Researcher: The target is a GSKIP domain-containing protein from Agaricineae, possibly just one domain of it. The site lies along its C-terminal helices and adjoining loops, and the binder is a helical, 92-residue minibinder.

Target: MSSSSSSFCHTEFQRALKEQAFGIKSFAMVSSSPHQATASIVTLEGSNLLVQLTTQGYSITTTNSDSNRVFETIEDLLQATSPLYIKRRQEVIFAKLSKLS

Starting binder: MSEEEERREKNEEILRILKRYLRREINRLKRFLKKNLSREEKLERIKARRARLRDFFEELLKNFDVPPGFDENLKKLEEEVSRELDELEEEV

Backbone model:
């Protein structure tokens, strides 16, 4: 019963995705267990990604011809898959700087 | 509080934001490079990170009116990042 578990992977993945809300359209936790958590992410481009976090890192499980690559952080995964995430992250930094000036 | 003190505090906070962002980018790259990957893939990732951070500094100067003396701090940060990337490249 993965959805009933309040695992480290679930808590960490959810926290990480909340921190990235500026750079994605939406996310939803799909499943979790003591050893993994899976989330559905809609990128700013509108692409759907199914992403799993384990102790090995983050991986994309969406069916595609691409290799099953493991990312250390959700930021690395989003930077590799979403050019608009990269641009949005930069815009957020610059907006913070503009408010200070 | 004087206008000079207020401006100094703002500049210090700007530097903290930039240093934190750049440190996170370098640390993420370091963790990626520890993976069992080919030398070519590691070098490609360093090249990509270098290009993205160069674009970041160019966009920063384009979109942010840099006060006198602050451009020296930005140049120093850019040089530090370049040095760290060079060191990582040598280790691959």
């Amino acid at each position: 019963m993965s959805s009933s578990s309040s695992s480290f992977c679930h808590t960490e993945f959810q926290r990480a995705l909340k921190e990235q809300a500026f750079g994605i359209k939406s996310f939803a936790m799909v499943s979790s267990s003591p050893h993994q958590a899976t989330a559905s992410i809609v990128t700013l481009e509108g692409s759907n990604l199914l992403v799993q976090l384990t102790t090995q890192g983050y991986s994309i499980t969406t069916t595609n011809s691409d290799s099953n690559r493991v990312f250390e952080t959700i930021e690395d995964l989003l930077q590799a898959t979403s050019p608009l995430y990269i641009k949005r992250r930069q815009e957020v930094i610059f907006a913070k700087l503009s408010k200070l000036s | 509080m004087s206008e000079e003190e207020e401006r100094r505090e703002k500049n210090e906070e700007i530097l903290r934001i930039l240093k934190r962002y750049l440190r996170r980018e370098i640390n993420r790259l370091k963790r990626f490079l520890k993976k069992n990957l080919s030398r070519e893939e590691k070098l490609e990732r360093i090249k990509a990170r270098r290009a993205r951070l160069r674009d970041f500094f160019e966009e920063l100067l384009k979109n942010f009116d840099v006060p006198p003396g602050f451009d020296e701090n930005l140049k120093k940060l850019e040089e530090e990042v370049s040095r760290e990337l060079d060191e990582l490249e040598e280790e691959v």

How do they meet?

Modeller: All structures and binding outcomes here are computed, not measured. Binder I14, I17, Y21, F56, L60 and F64 cover a hydrophobic strip made of target I93, F94, L97 and L100. Binder R24, R28 and R31 face a charged patch that includes target E72, E75, D76 and R89. Each step mutates the baseline, the best binder so far.

Researcher: Take R to H at position 31, F to V at 32, E to S at 41 and F to A at 56. Improvement or regression?

Modeller: A predicted regression, with no reliable pose. Binder R31 pairs with target E72, and binder F56 covers target I93 and F94. Losing that charge and ring may matter, though no mutation is isolated.

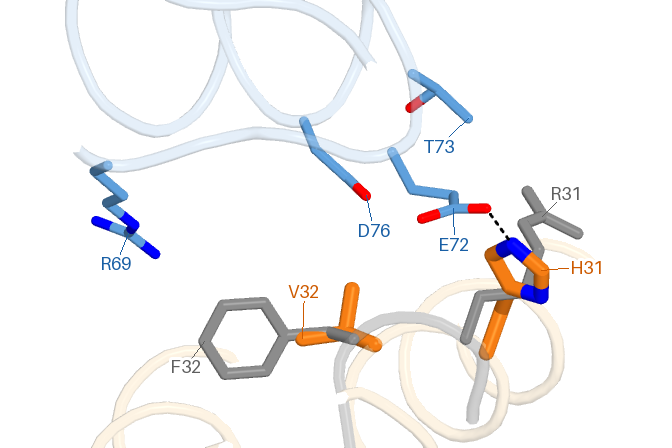
R to H at 31 and F to V at 32 near target R69, E72, T73 and D76, with old side chains gray, new ones orange and target residues blue. Dashes in these pictures mark polar contacts in a single prediction; only those that persist from model to model count as bonds in the text.

Researcher: Does binding drop with R to K at position 31 and L to S at 60?

Modeller: Yes, predicted binding drops, and placement becomes uncertain. Lysine keeps the charge facing target E72, but small, polar serine probably cannot replace leucine against target F94.

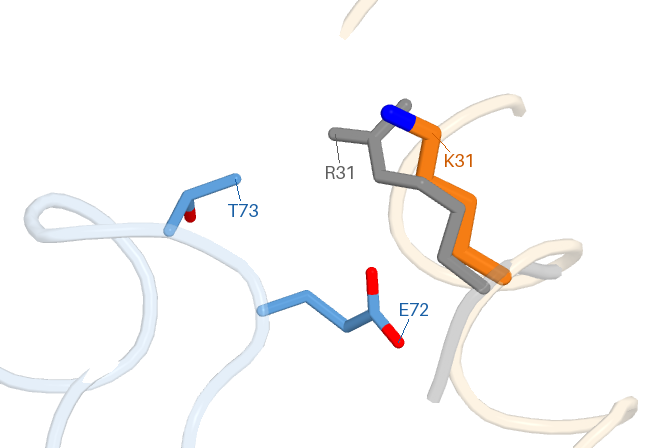
R to K at 31, near target E72 and T73.

Researcher: Is R to K at position 52 a gain, a loss or neutral?

Modeller: A predicted loss, without a dependable pose. This second-helix arginine hydrogen-bonds to target Q79 and rests against target I86. Lysine preserves the charge, so arginine's reach or hydrogen-bonding geometry likely matters.

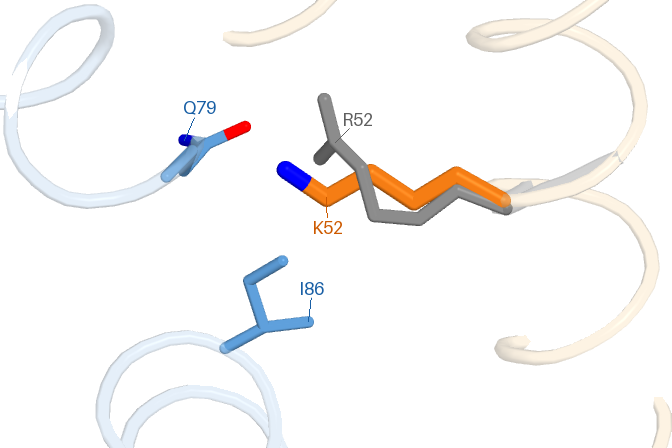
R to K at 52, overlaid on the earlier pose near target Q79 and I86.

Researcher: Do I to E at position 14, Y to E at 21 and E to R at 25 weaken the interaction?

Modeller: Yes, the modelled interaction weakens and no clear pose emerges. Glutamates replace side chains lying against target I93, L97 and L100, plausibly a poor match for that greasy surface.

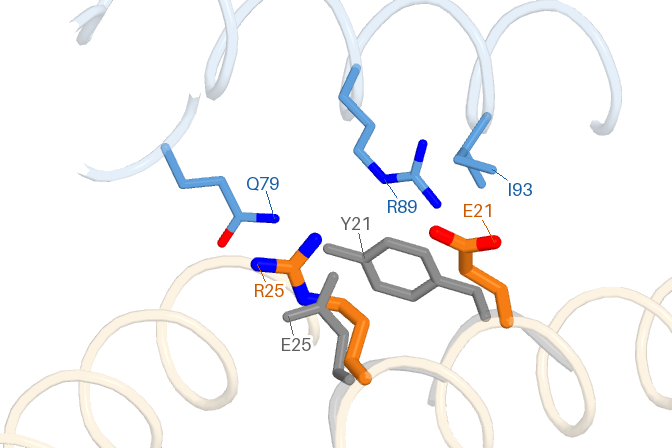
E to R at 25 and Y to E at 21, overlaid on the earlier pose near target Q79, R89 and I93.

Researcher: Are F to N at position 32 and F to H at 56 an improvement or a regression?

Modeller: A predicted regression, with docking unresolved. Binder F32 only grazes target R69, so the likelier cause is a more polar ring at 56, against target I93 and F94.

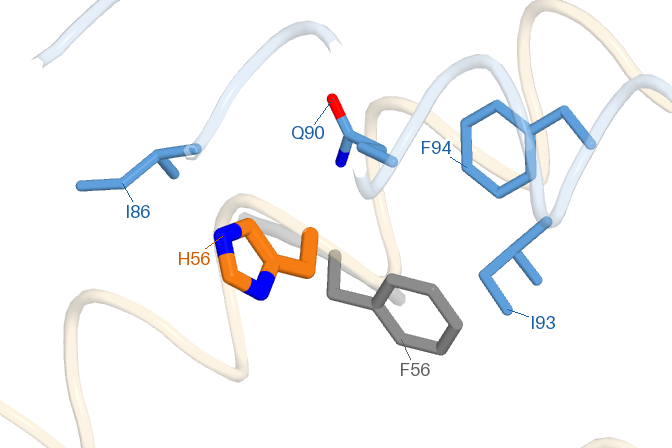
F to H at 56, overlaid on the earlier pose near target I86, Q90, I93 and F94.

Researcher: Does binding fall after I to K at position 14 and N to D at 36?

Modeller: No, predicted binding rises, and both mutations enter the baseline. Like isoleucine, binder K14 lies against target L97 and L100, presumably using its hydrocarbon stem. Loop position 36 has no lasting contact either way, so the contacts leave the gain unexplained.

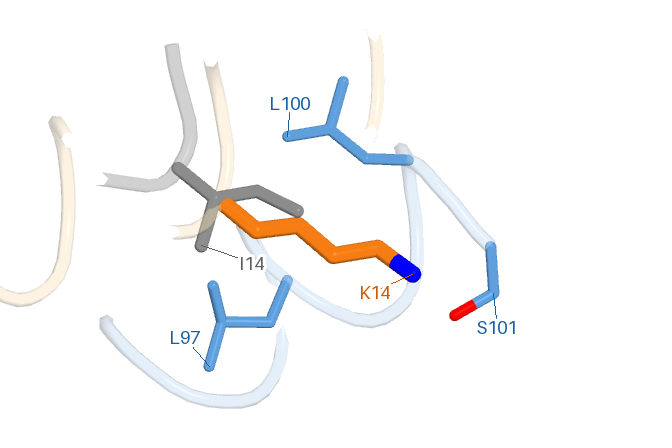
I to K at 14, near target L97, L100 and S101.

Researcher: How would you label E to Y at position 13, R to F at 20 and R to L at 28?

Modeller: A predicted loss, with no trustworthy pose. Binder E13 touches target L100, while binder R28 lies against target E75 and D76. Leucine may suit those acids poorly, but the new aromatics could also contribute.

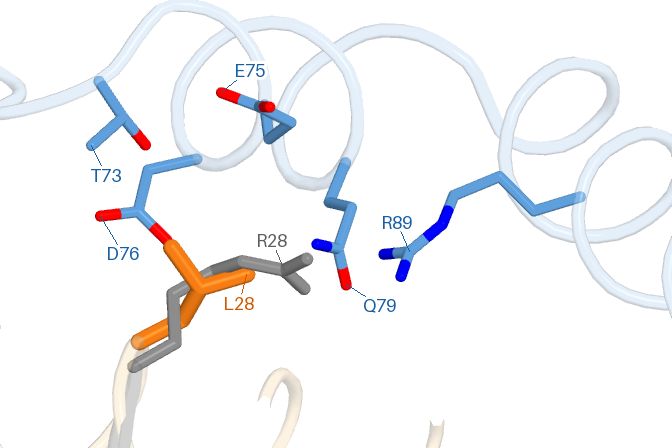
R to L at 28, near target E75, D76 and R89.

Researcher: Do L to D at position 18 and R to F at 28 weaken the interaction?

Modeller: Yes, greatly in the prediction, leaving no settled pose. Both look mismatched: aspartate puts charge where leucine meets target L97, and phenylalanine puts a nonpolar ring beside target E75 and D76.

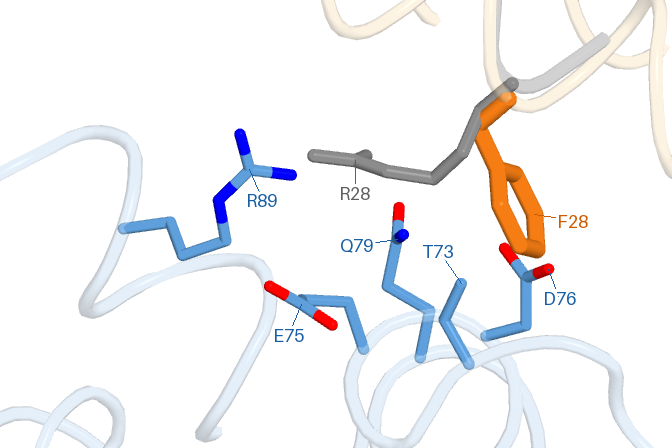
R to F at 28, overlaid on the earlier pose near target E75, D76 and R89.

Researcher: Improvement or regression for E to P at position 13 and D to P at 55?

Modeller: A computed regression, with uncertain placement. Only position 13 has a steady partner, target L100, but both sit in helices, whose backbone hydrogen bonding proline probably disrupts.

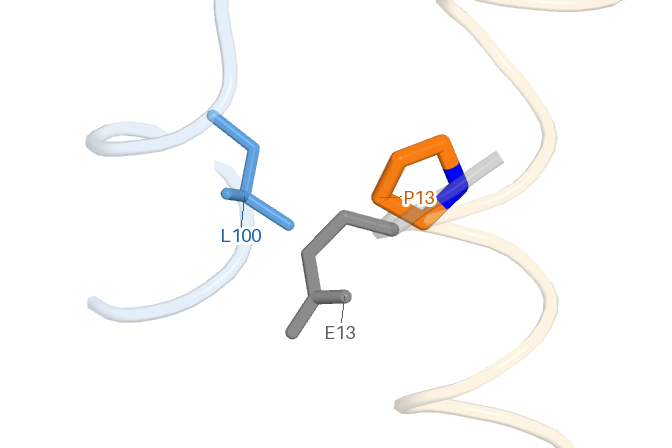
E to P at 13, near target L100.

Researcher: Does binding decline with F to R at position 32, K to Q at 35, R to Y at 49 and N to R at 63?

Modeller: No, predicted binding increases, and all four are kept. Binder R63 gains a salt bridge to target E91 and fuller contact with target F94, while binder Q35 retains the hydrogen bond to target V70's backbone. Binder Y49 has no steady partner. The new bridge may outweigh binder R32 approaching the like-charged target R69, though its effect is not isolated.

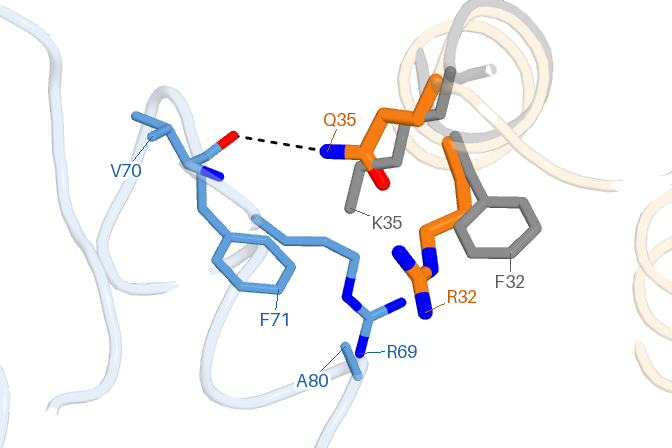
K to Q at 35 and F to R at 32 near target R69 and V70, with the old binder overlaid on the new pose.

Researcher: Gain, loss or neutral for R to S at position 28?

Modeller: A predicted gain, carried forward. Arginine bridges to target D76 but also sits near the positive target R89. Serine hydrogen-bonds to the same aspartate, probably keeping a polar partner while relieving repulsion. The leucine and phenylalanine tried earlier cannot offer that bond.

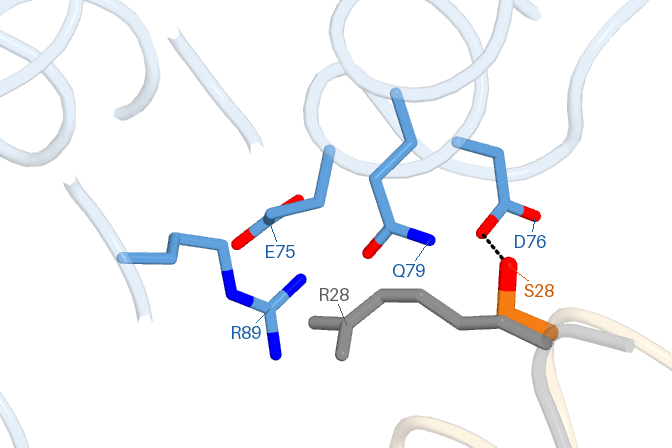
R to S at 28, near target E75, D76 and R89.

Researcher: Is the interaction weakened by K to R at position 10, L to H at 18, L to F at 60 and R to A at 63?

Modeller: Yes, the predicted weakening is large. Binder A63 loses target E91 and F94, binder H18 only brushes target L97, and binder I17 leaves target I93. New contacts from binder R10 to target L100 and binder F60 to target L97 apparently cannot compensate.

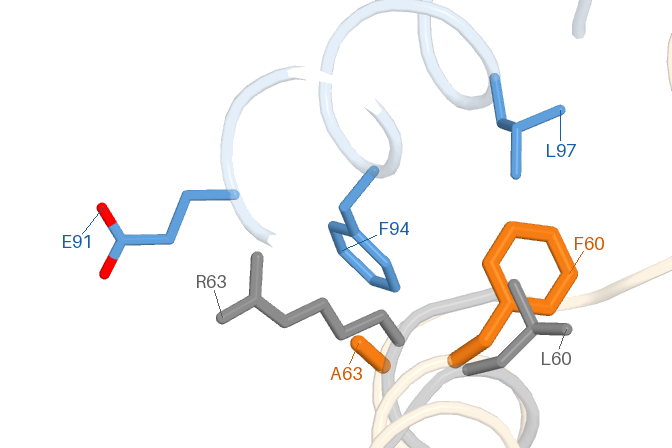
L to F at 60 and R to A at 63, near target E91, F94 and L97.

Researcher: Do E to K at position 13, E to S at 25 and E to L at 59 bring improvement or regression?

Modeller: A large predicted regression. Positions 13 and 59 still touch target L100 and F94 respectively, but 25 loses its salt bridge to target R89. Binder R63 also loses its bridge, and binder F56 leaves target I93, so the damage may be spread across the interface.

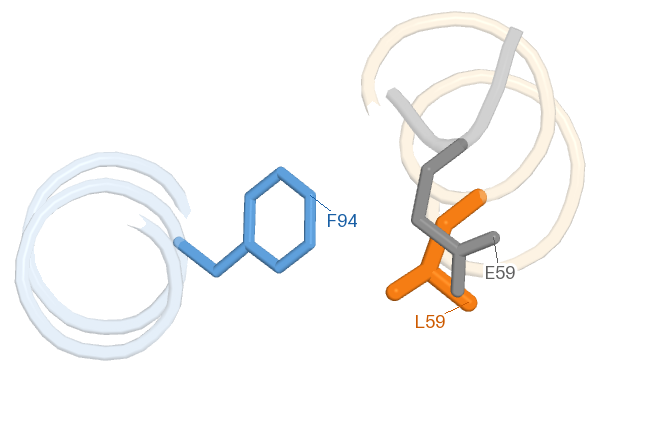
E to L at 59, near target F94.

Researcher: Does binding go down with K to R at position 34?

Modeller: No, predicted binding stays about level, and the baseline stands. Arginine adds a salt bridge to target E72, perhaps too exposed to water to help.

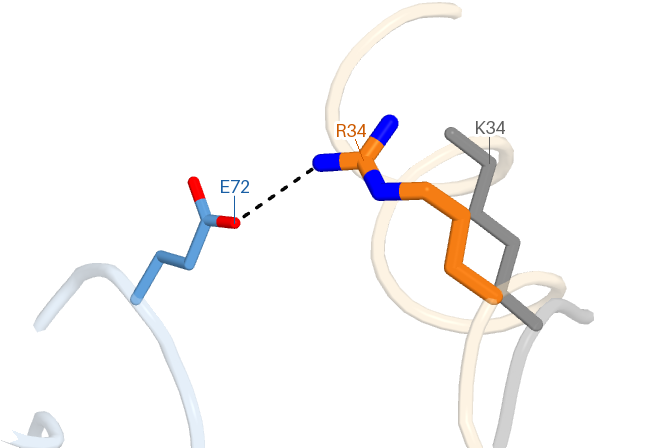
K to R at 34, near target E72.

Researcher: Which label fits Y to N at position 21 and F to R at 64?

Modeller: A large predicted loss, with no convincing pose. Binder Y21 covers target I93, and binder F64 reaches from a loop onto target F94, L97 and S98. Removing both rings probably strips away important hydrophobic packing.

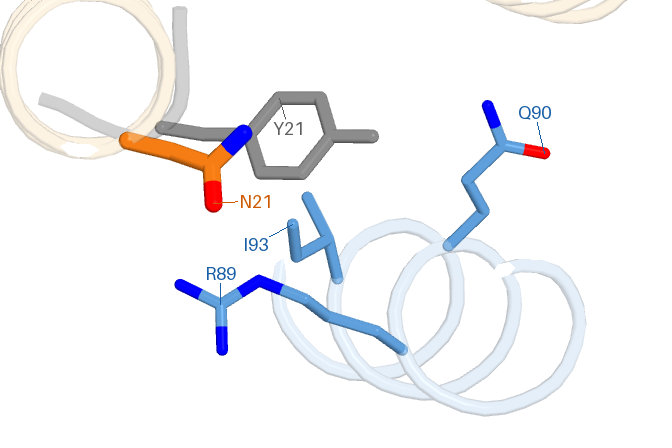
Y to N at 21, near target R89, Q90 and I93.

Researcher: Do R to E at position 24, L to F at 53 and E to G at binder position 91 weaken the interaction?

Modeller: No, the modelled interaction tightens, and this becomes the baseline. Where arginine only skims target R89, glutamate forms a salt bridge. Binder E25 and R52 gain hydrogen bonds to target Q79, although binder R31 loses its bridge to target E72. Charge matching is a plausible cause, but the other mutations, lacking steady contacts, could act indirectly.

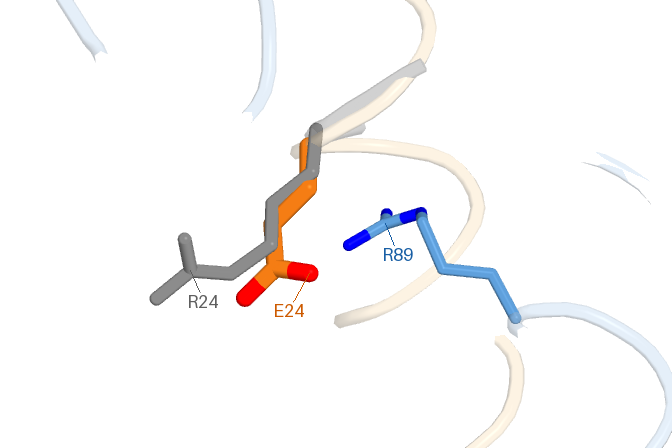
R to E at 24, near target R89.

Researcher: Is K to R at position 34 with V to T at 81 an improvement or a regression?

Modeller: Neither; it is predicted to perform on par and is not kept. The bridge to target E72 reappears without evident benefit, and position 81, in the third helix, has no regular target contact.

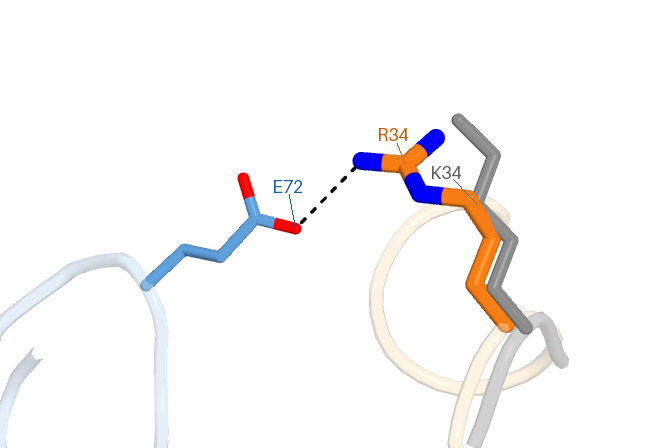
K to R at 34, beside target E72.

Researcher: Does binding drop with E to K at position 25, R to F at 31, F to Y at 56 and R to L at 63?

Modeller: Yes, predicted binding drops sharply, with no reliable pose. The mutations remove side chains that bridge to target R89, D76 and E91, and add a hydroxyl near target I93 and F94. Lost charge pairing probably contributes.

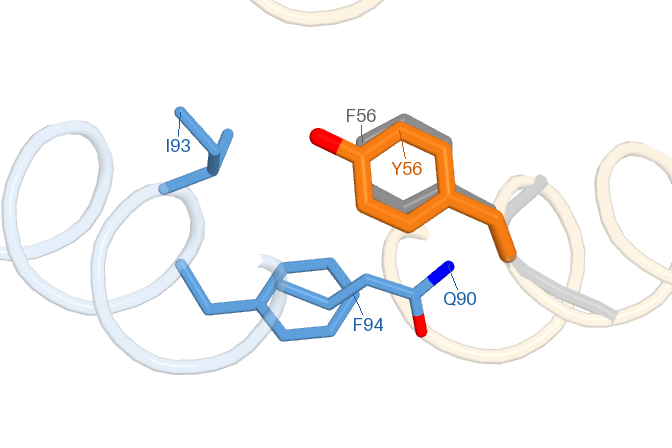
F to Y at 56, overlaid on the earlier pose near target Q90, I93 and F94.

Researcher: Which design is best overall?

Modeller: The binder carrying K14, E24, S28, R32, Q35, D36, Y49, F53, R63 and G91, predicted to bind far better than the start, with a confidently modelled interface.

Final binder: MSEEEERREKNEEKLRILKRYLREEINSLKRRLKQDLSREEKLERIKAYRARFRDFFEELLKRFDVPPGFDENLKKLEEEVSRELDELEEGV

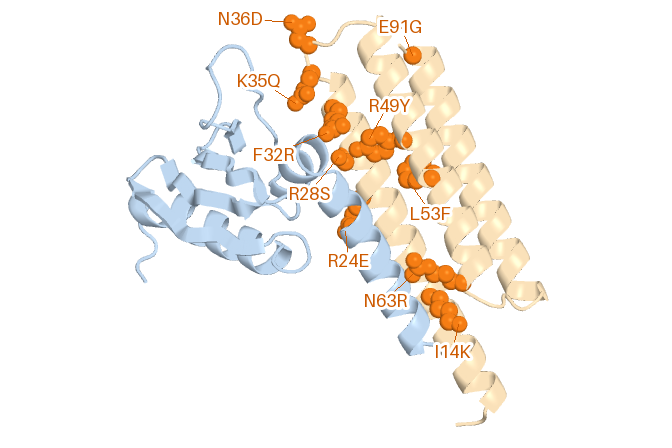
The final complex, with the target pale blue, the binder pale orange and side chains that differ from the start as orange spheres.

Researcher: What does this target want from a binder?

Modeller: The predictions favor covering target I93, F94, L97 and L100 with aliphatic side chains at binder positions 17, 18 and 60 and aromatic rings at 21, 56 and 64. Long charged side chains at 13, 14 and 59 can also lie against this strip.

Around it, they favor matched polar partners: glutamates at 24 and 25 for target R89, serine at 28 and arginine at 31 for target D76, arginine at 52 for target Q79, arginine at 63 for target E91, and a hydrogen-bonding side chain at 35 for target V70's backbone.

They disfavor lysine at 52, and an extra salt bridge from 34 brings no clear benefit. Judging only from combined mutations, they also argue against helix prolines, nonpolar residues at 28 or 63, and small or polar replacements for the side chains at 18, 21, 56, 60 and 64.